# A nanobody against a Spo0A homolog

The surface this nanobody covered ran from the target's helices across an exposed strand edge and onto a charged loop. The target was a bacterial stage 0 sporulation protein A homolog, possibly a single domain of it.

Target sequence: MKNGPTSLIIIVEDSPEDFDTTLRAFKKAGMKNNILRFEMGDECLDYLMGRGEYEGKRNELPGLIMLDLNLPGTGGKDVLKIIKSDVNLKKIPVVVLTTSNDLRDIENCYQLGANSYIQKPVSFEGFTLAIKKLKEYWFEIAILPTQG

Starting nanobody: DVQLVESGGGLVQPGGSLRLSCAASGRITSSDVLGWFRQAPGKEREFVVAIRRTAIRYDAVSLEGRFTISRDNAKNTVYLQINSLRPEDTAVYYCASENPYLPALSTYPEDYEYWGQGTLVTVSS

The predicted pose of the binder on its target:
């Protein structure tokens, strides 16, 4: 799959307020990608891996995953670990969002394979800038693995 | 038998708001994907937004933030709130149920099995 303006982005975020902020930042940054939002890590994994109610489906894989570490049910670090342990999914870039300022948590996410990290809270202007850099890096400049 | 009945369309001024409803009957539950599509005069039917449980698929149209989808499981009804209406939003809005044997939360109309009759939204110029 070619990472262009219409590539799918998955956002795993349980907060309606934080998700709305993300959508506004995407609009301000000129992102035109389709978005698939999950509130639950479990459903995101089921979608990506074809499990549960997604069994037997050939779901579109994303070009980027934005993952909040504070999720109900399966925690974000566990979601990250599962994604990066899967042969078919590990090449998908994952940007983690966290309120943690604990350097051990940040280091652990990078050791698990996170590609980038955004610490909350962040000003809307700062968040929009981060989104613009993600757009430039992952969708306009970088060559990412094709998805099968 | 699956039936999807849209309502809530009408004539509104630019900047106004409408809430569209899609009442589902038959075997449709919150585990099924329901999507909103629209067809402007002279154009192809285009995807707006889709929902399954709480998972929501957005595209460029719905990413503008003027469209909010929600589901009332007790009423087996999905809502589409449209704010800040513009003349280019004029279209017949369709509710559709995705074929459960194809890719989930698809943006392609051909992946949707059951369709409502549509509700007309007209935004005056």
């Amino acid at each position: 799959m070619k990472n262009g303006p219409t590539s799918l982005i998955i956002i795993v975020e349980d907060s309606p307020e934080d998700f709305d902020t993300t959508l506004r930042a995407f609009k301000k940054a000129g992102m035109k990608n389709n978005i698939l939002r999950f509130e639950m890590g479990d459903e995101c994994l089921d979608y990506l891996m074809g499990r549960g109610e997604y069994e037997g489906k050939r779901n579109e894989l994303p070009g980027l995953i934005m993952l909040d570490l504070n999720l109900p049910g399966t925690g974000g670090k566990d979601v990250l670990k599962i994604i990066k342990s899967d042969v078919n999914l590990k090449k998908i870039p994952v940007v983690v969002l966290t309120t943690s300022n604990d350097l051990r948590d940040i280091e652990n996410c990078y050791q698990l394979g996170a590609n980038s990290y955004i610490q909350k809270p962040v000003s809307f202007e700062g968040f929009t800038l981060a989104i613009k850099k993600l757009k430039e890096y992952w969708f306009e400049i970088a060559i990412l693995p094709t998805q099968g | 038998d699956v039936q999807l009945v849209e309502s809530g369309g009408g004539l509104v001024q630019p900047g106004g708001s409408l809430r569209l409803s899609c009442a589902a009957s038959g075997r449709i539950t919150s585990s099924d994907v329901l999507g909103w599509f629209r067809q402007a005069p002279g154009k192809e039917r285009e995807f707006v937004v889709a929902i399954r449980r709480t998972a929501i698929r957005y595209d460029a149209v719905s990413l503008e933030g003027r469209f909010t989808i929600s589901r009332d499981n007790a009423k087996n009804t999905v809502y589409l709130q449209i704010n800040s209406l513009r003349p280019e939003d004029t279209a017949v809005y369709y509710c559709a149920s995705e074929n459960p044997y194809l890719p989930a939360l698809s943006t392609y109309p051909e992946d949707y099995e059951y369709w409502g009759q549509g509700t007309l939204v007209t935004v005056s110029s």

We numbered each chain sequentially, without an antibody numbering scheme. Every structure and outcome here was computed, with each effect inferred by comparing predicted interfaces, and nothing was measured.

## CDR2 and the target's strands

With threonine 54 changed to asparagine and alanine 55 to isoleucine, the binder was predicted to fall far below the starting design. These CDR2 residues had rested against target Glu39 and Phe38, respectively. The variant had no reliable pose, so crowding at this turn was only a possibility.

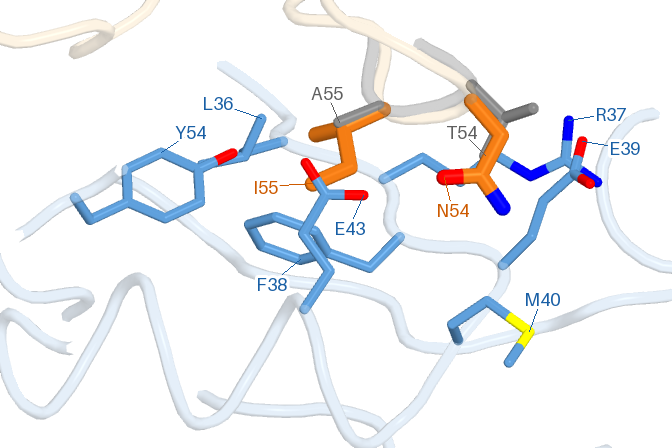
Threonine 54 to asparagine and alanine 55 to isoleucine, overlaid on the earlier pose near target Phe38 and Glu39, with old side chains gray, new ones orange and target residues blue. Here and below, any dashes link polar atoms that lie close in one sampled model; a bond that most other predictions lack is treated as absent in the text.

Arginine 57 to leucine, with asparagine 99 to glycine, appeared to boost predicted binding greatly, and this variant became the current lead. Leu57 gave up arginine's contacts with target Leu8, Asn34 and Glu60 but stayed against Leu36, a natural hydrophobic partner. In CDR3, Gly99 gained a backbone hydrogen bond to target Lys57, while binder Leu102 lost one. Either mutation could have been responsible.

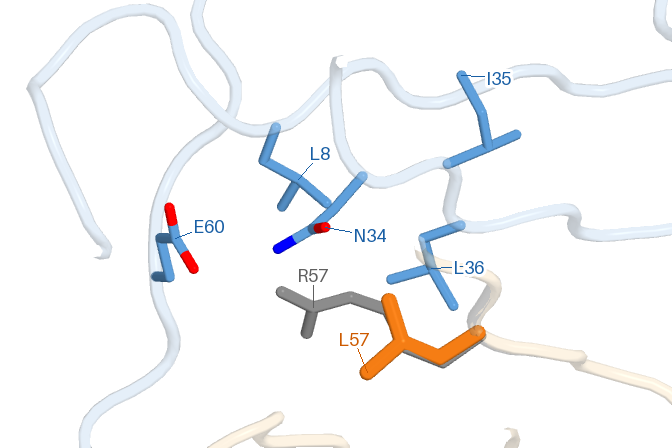
Arginine 57 to leucine, beside target Leu8, Asn34, Leu36 and Glu60.

## CDR3 and its CDR2 neighbors

In our screen, tyrosine 101 to histidine with threonine 107 to glycine was predicted to weaken binding sharply. These CDR3 residues had only grazed target Gly56 and Asn34, and their replacements made no lasting contact. Binder Gly99 lost its hydrogen bond and Leu105 left target Tyr54, suggesting that the loop had shifted.

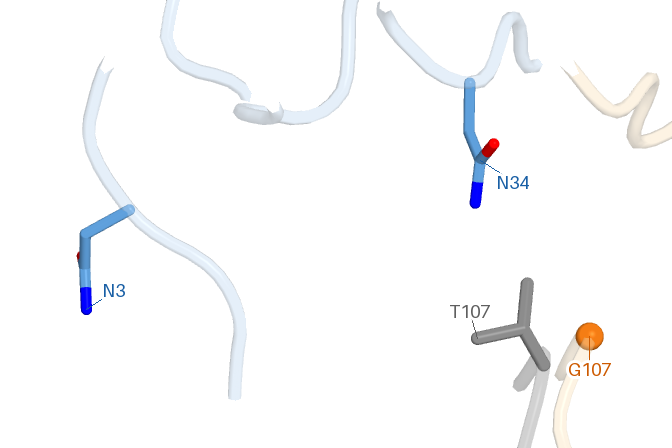
Threonine 107 to glycine, near target Asn3 and Asn34.

Alanine 55 to valine, isoleucine 56 to leucine and leucine 102 to glycine together lowered the predicted affinity. Val55 reached beyond target Phe38 to Leu36 and Glu43, Leu56 added packing on Arg37, and position 102 stayed peripheral. But binder Glu98 and Gly99 both let go of target Lys57, which may have outweighed the extra packing.

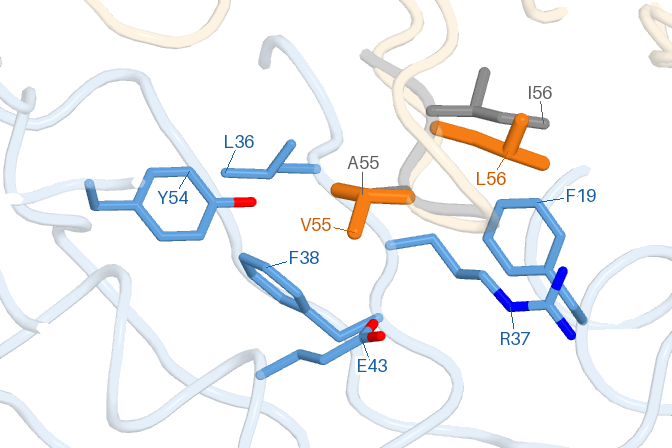
Alanine 55 to valine and isoleucine 56 to leucine, near target Leu36, Arg37, Phe38 and Glu43.

Against the current lead, the variant with glutamate 98 to aspartate and glycine 99 to isoleucine lost heavily on predicted affinity. Asp98 kept the salt bridge to target Lys57, but Ile99 lost the backbone hydrogen bond. A branched side chain may have prevented the loop shape that glycine allowed.

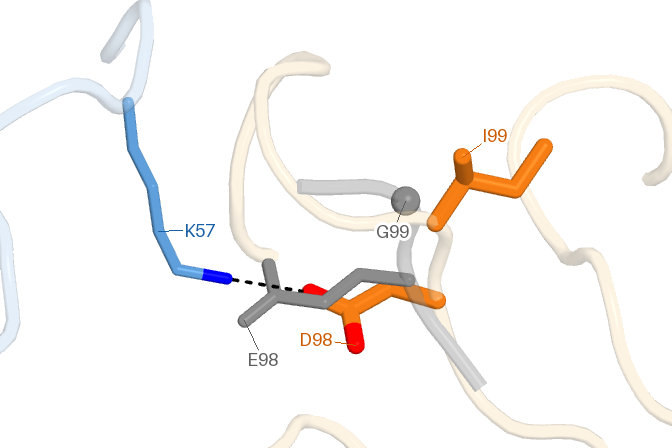
Glutamate 98 to aspartate and glycine 99 to isoleucine, beside target Lys57.

## The strand edge and the helix beside it

With threonine 54 to proline, tyrosine 58 to histidine and proline 103 to leucine in place, the modelled binder badly underperformed the current lead. Tyr58 had lain against target Phe19, Leu23 and Ile35, pairing its backbone with Ile35. Histidine offered less hydrophobic surface, while the proline swaps could have reshaped both loops. No dependable pose emerged to separate these ideas.

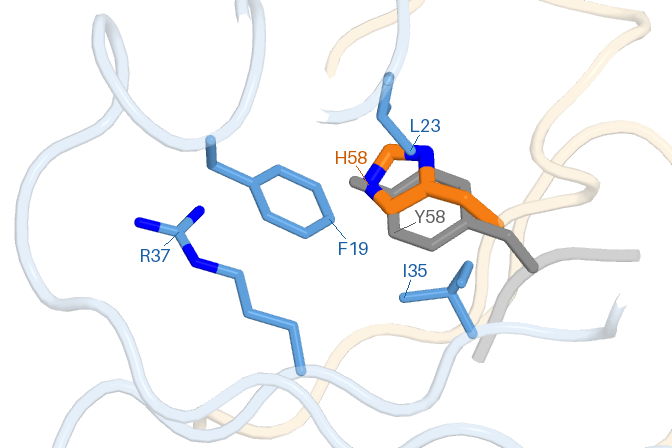
Tyrosine 58 to histidine, near target Phe19, Leu23 and Ile35.

Tyrosine 58 to glutamate, with threonine 107 to methionine, appeared to compromise predicted binding severely. Thr107 had merely brushed target Asn34, whereas Tyr58 had covered a nonpolar patch poorly suited to a carboxylate. That remained an inference, because the pose was again uncertain.

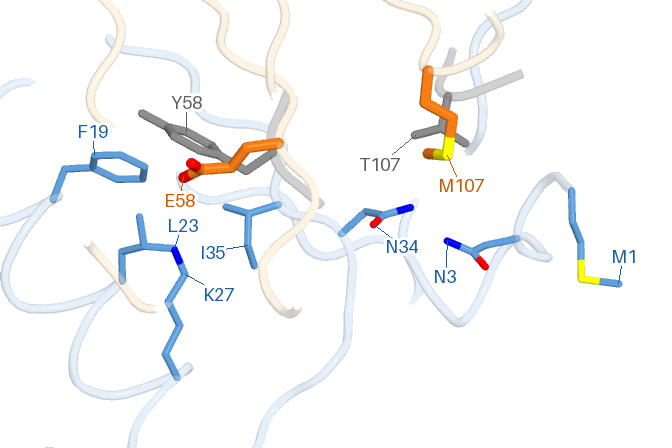
Tyrosine 58 to glutamate and threonine 107 to methionine, near target Phe19, Leu23, Asn34 and Ile35.

Threonine 29 to serine, valine 33 to threonine and isoleucine 56 to leucine were predicted to strengthen binding, and all three were carried forward. The two CDR1 positions had no persistent target contact before or after, and Leu56 preserved the backbone pairing with target Arg37. Binder Leu102 regained its hydrogen bond to target Lys57, but the contacts did not clearly explain the gain.

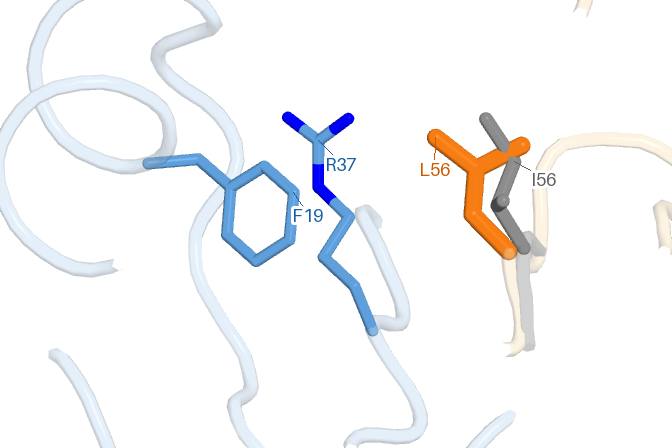
Isoleucine 56 to leucine, near target Phe19 and Arg37.

## Charged residues and the rim

Arginine 53 to asparagine, glutamate 98 to tyrosine and threonine 107 to serine left the binder far weaker in the prediction. Asn53 hydrogen-bonded to target Glu43 but lacked arginine's salt bridge to Glu53. Tyr98 lost the salt bridge to target Lys57, while position 107 stayed marginal. Removing two charge pairs plausibly cost more than a new one, between binder Glu64 and target Lys27, returned.

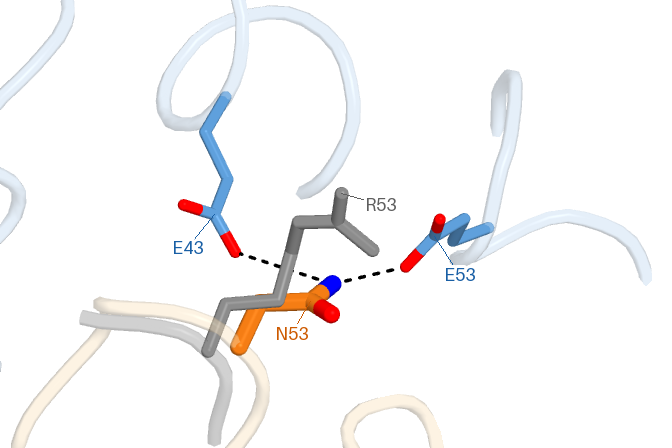
Arginine 53 to asparagine, beside target Glu43 and Glu53.

The variant combining arginine 52 to valine, tyrosine 58 to aspartate and tyrosine 108 to alanine trailed the current lead by far in predicted affinity, and gave no trustworthy pose. Arg52 had hydrogen-bonded to the backbone of target Glu53 and leaned on Tyr54; Tyr108 had made no regular contact. Valine could not supply that side-chain bond, and aspartate again brought charge to the hydrophobic patch.

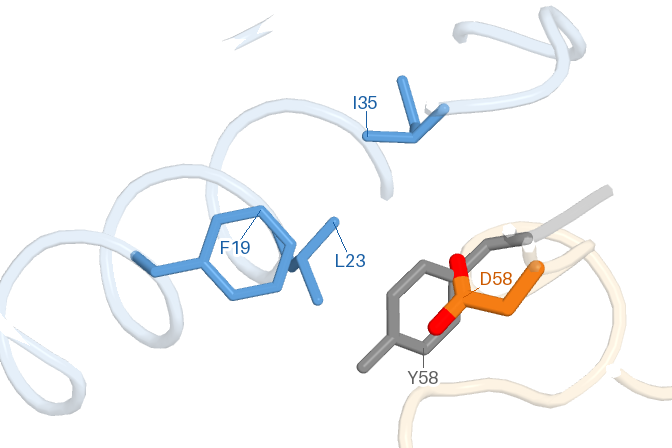
Tyrosine 58 to aspartate, near target Phe19, Leu23 and Ile35.

With leucine 102 changed to glycine and glutamate 113 to aspartate, the binder was predicted to outperform the current lead, and replaced it. Gly102 kept the backbone hydrogen bond to target Lys57, and position 113 stayed off the interface, leaving the gain unexplained. The mutations at 56 and 102 had now each appeared in an improved design, casting suspicion on Val55 in the earlier triple variant, although the backgrounds differed.

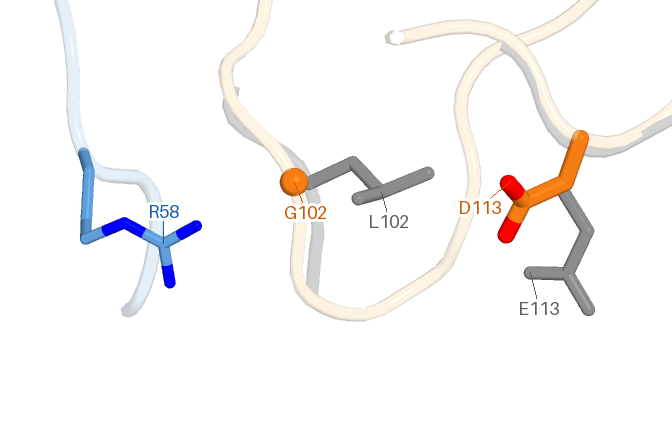
Leucine 102 to glycine and glutamate 113 to aspartate, with target Arg58.

Arginine 53 to glutamate, alanine 55 to glycine and proline 103 to isoleucine appeared to damage predicted binding badly, leaving the pose unresolved. Arg53 had sat against target Glu43 and Glu53, where another acid would probably be repelled. Gly55 removed the methyl group that touched target Phe38, and Pro103, only skimming the target, may have braced CDR3.

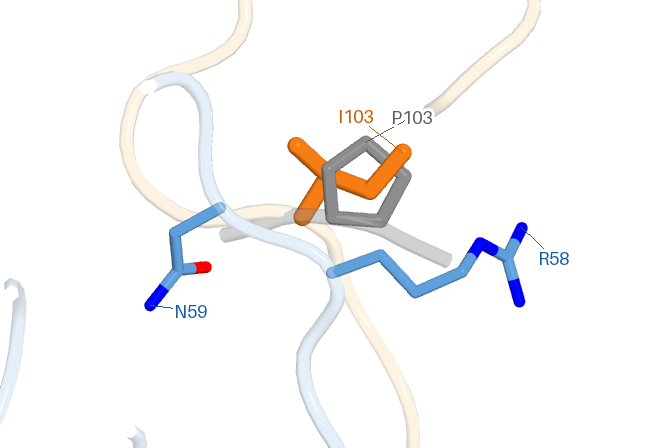
Proline 103 to isoleucine, overlaid on the earlier pose near target Arg58 and Asn59.

## Around target Leu36 and Glu43

Threonine 54 to isoleucine, leucine 57 to isoleucine and tyrosine 101 to tryptophan were predicted to weaken binding greatly. Ile54 traded a hydrogen bond to target Glu43 for packing on Glu39, Ile57 still met Leu36, and Trp101 remained peripheral. Framework Leu63 lost target Leu23 and Ile35, so the binder may have sat differently.

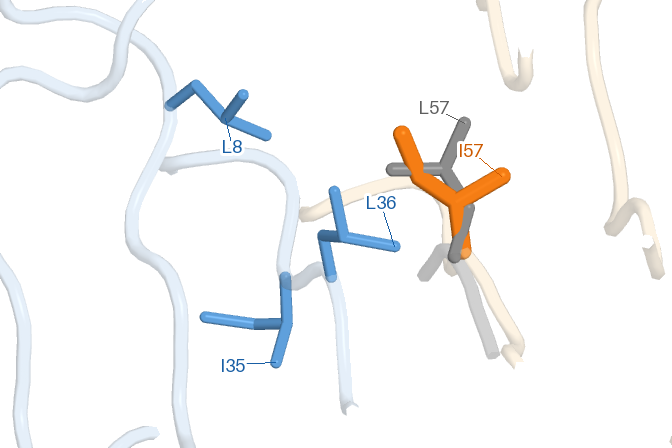
Leucine 57 to isoleucine, near target Leu8, Ile35 and Leu36.

Serine 31 to lysine with leucine 105 to glycine made the modelled binder much less potent. Lys31 replaced a hydrogen bond to target Glu53 with a salt bridge. Gly105, however, abandoned target Leu36, Tyr47 and Tyr54, and binder Gly102 lost its bond to Lys57. Emptying that hydrophobic site was the likelier cause.

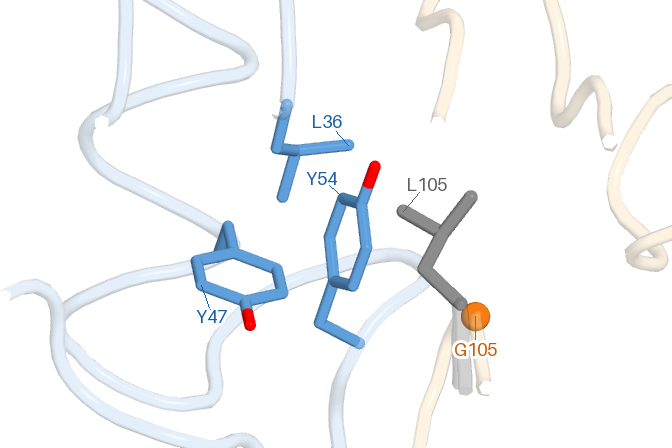
Leucine 105 to glycine, beside target Leu36, Tyr47 and Tyr54.

Against the current lead, threonine 54 to serine with tyrosine 108 to arginine roughly tied on predicted affinity and was not kept. Ser54 lost the hydrogen bond to target Glu43, and Arg108 lost tyrosine's faint contact with Lys2 and Asn3. Neither interaction seemed essential.

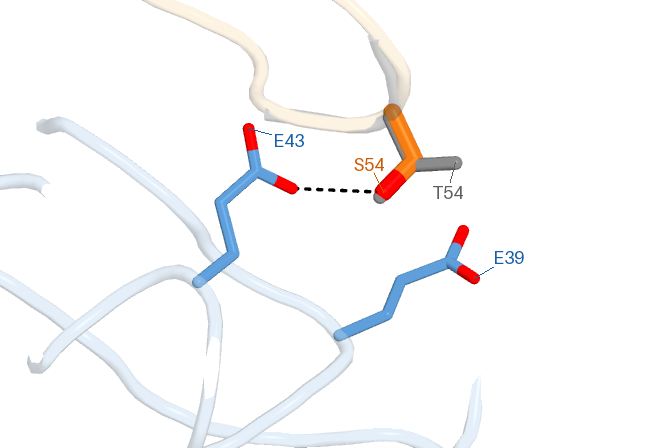
Threonine 54 to serine, near target Glu39 and Glu43.

## What the target asked of a binder

The best design carried Ser29, Thr33, Leu56, Leu57, Gly99, Gly102 and Asp113. It had a confidently modelled interface and was predicted to bind far better than the start.

Final nanobody: DVQLVESGGGLVQPGGSLRLSCAASGRISSSDTLGWFRQAPGKEREFVVAIRRTALLYDAVSLEGRFTISRDNAKNTVYLQINSLRPEDTAVYYCASEGPYGPALSTYPEDYDYWGQGTLVTVSS

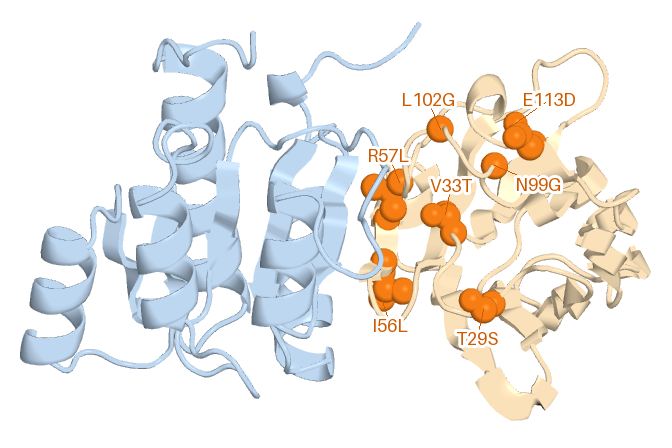
The final complex, with the target pale blue, the binder pale orange and the mutated side chains as orange spheres.

Because mutations always came in groups, individual preferences remained inferences. The predictions favored CDR2 backbone pairing from positions 56 and 58 to target Arg37 and Ile35, surrounded by hydrophobic side chains. Binder Tyr58 and Leu63 covered target Phe19, Leu23 and Ile35, Leu57 met Leu36, and Leu105 reached Leu36, Tyr47 and Tyr54.

At the rim, they favored arginines at binder positions 52 and 53 near target Glu53, and Glu98 with glycines at 99 and 102 to hold target Lys57. Position 54 suited a small hydroxyl side chain, and 55 suited alanine. The predictions argued against acids at 53 or 58, bulk at 55 or 99, and removing the side chain at 105.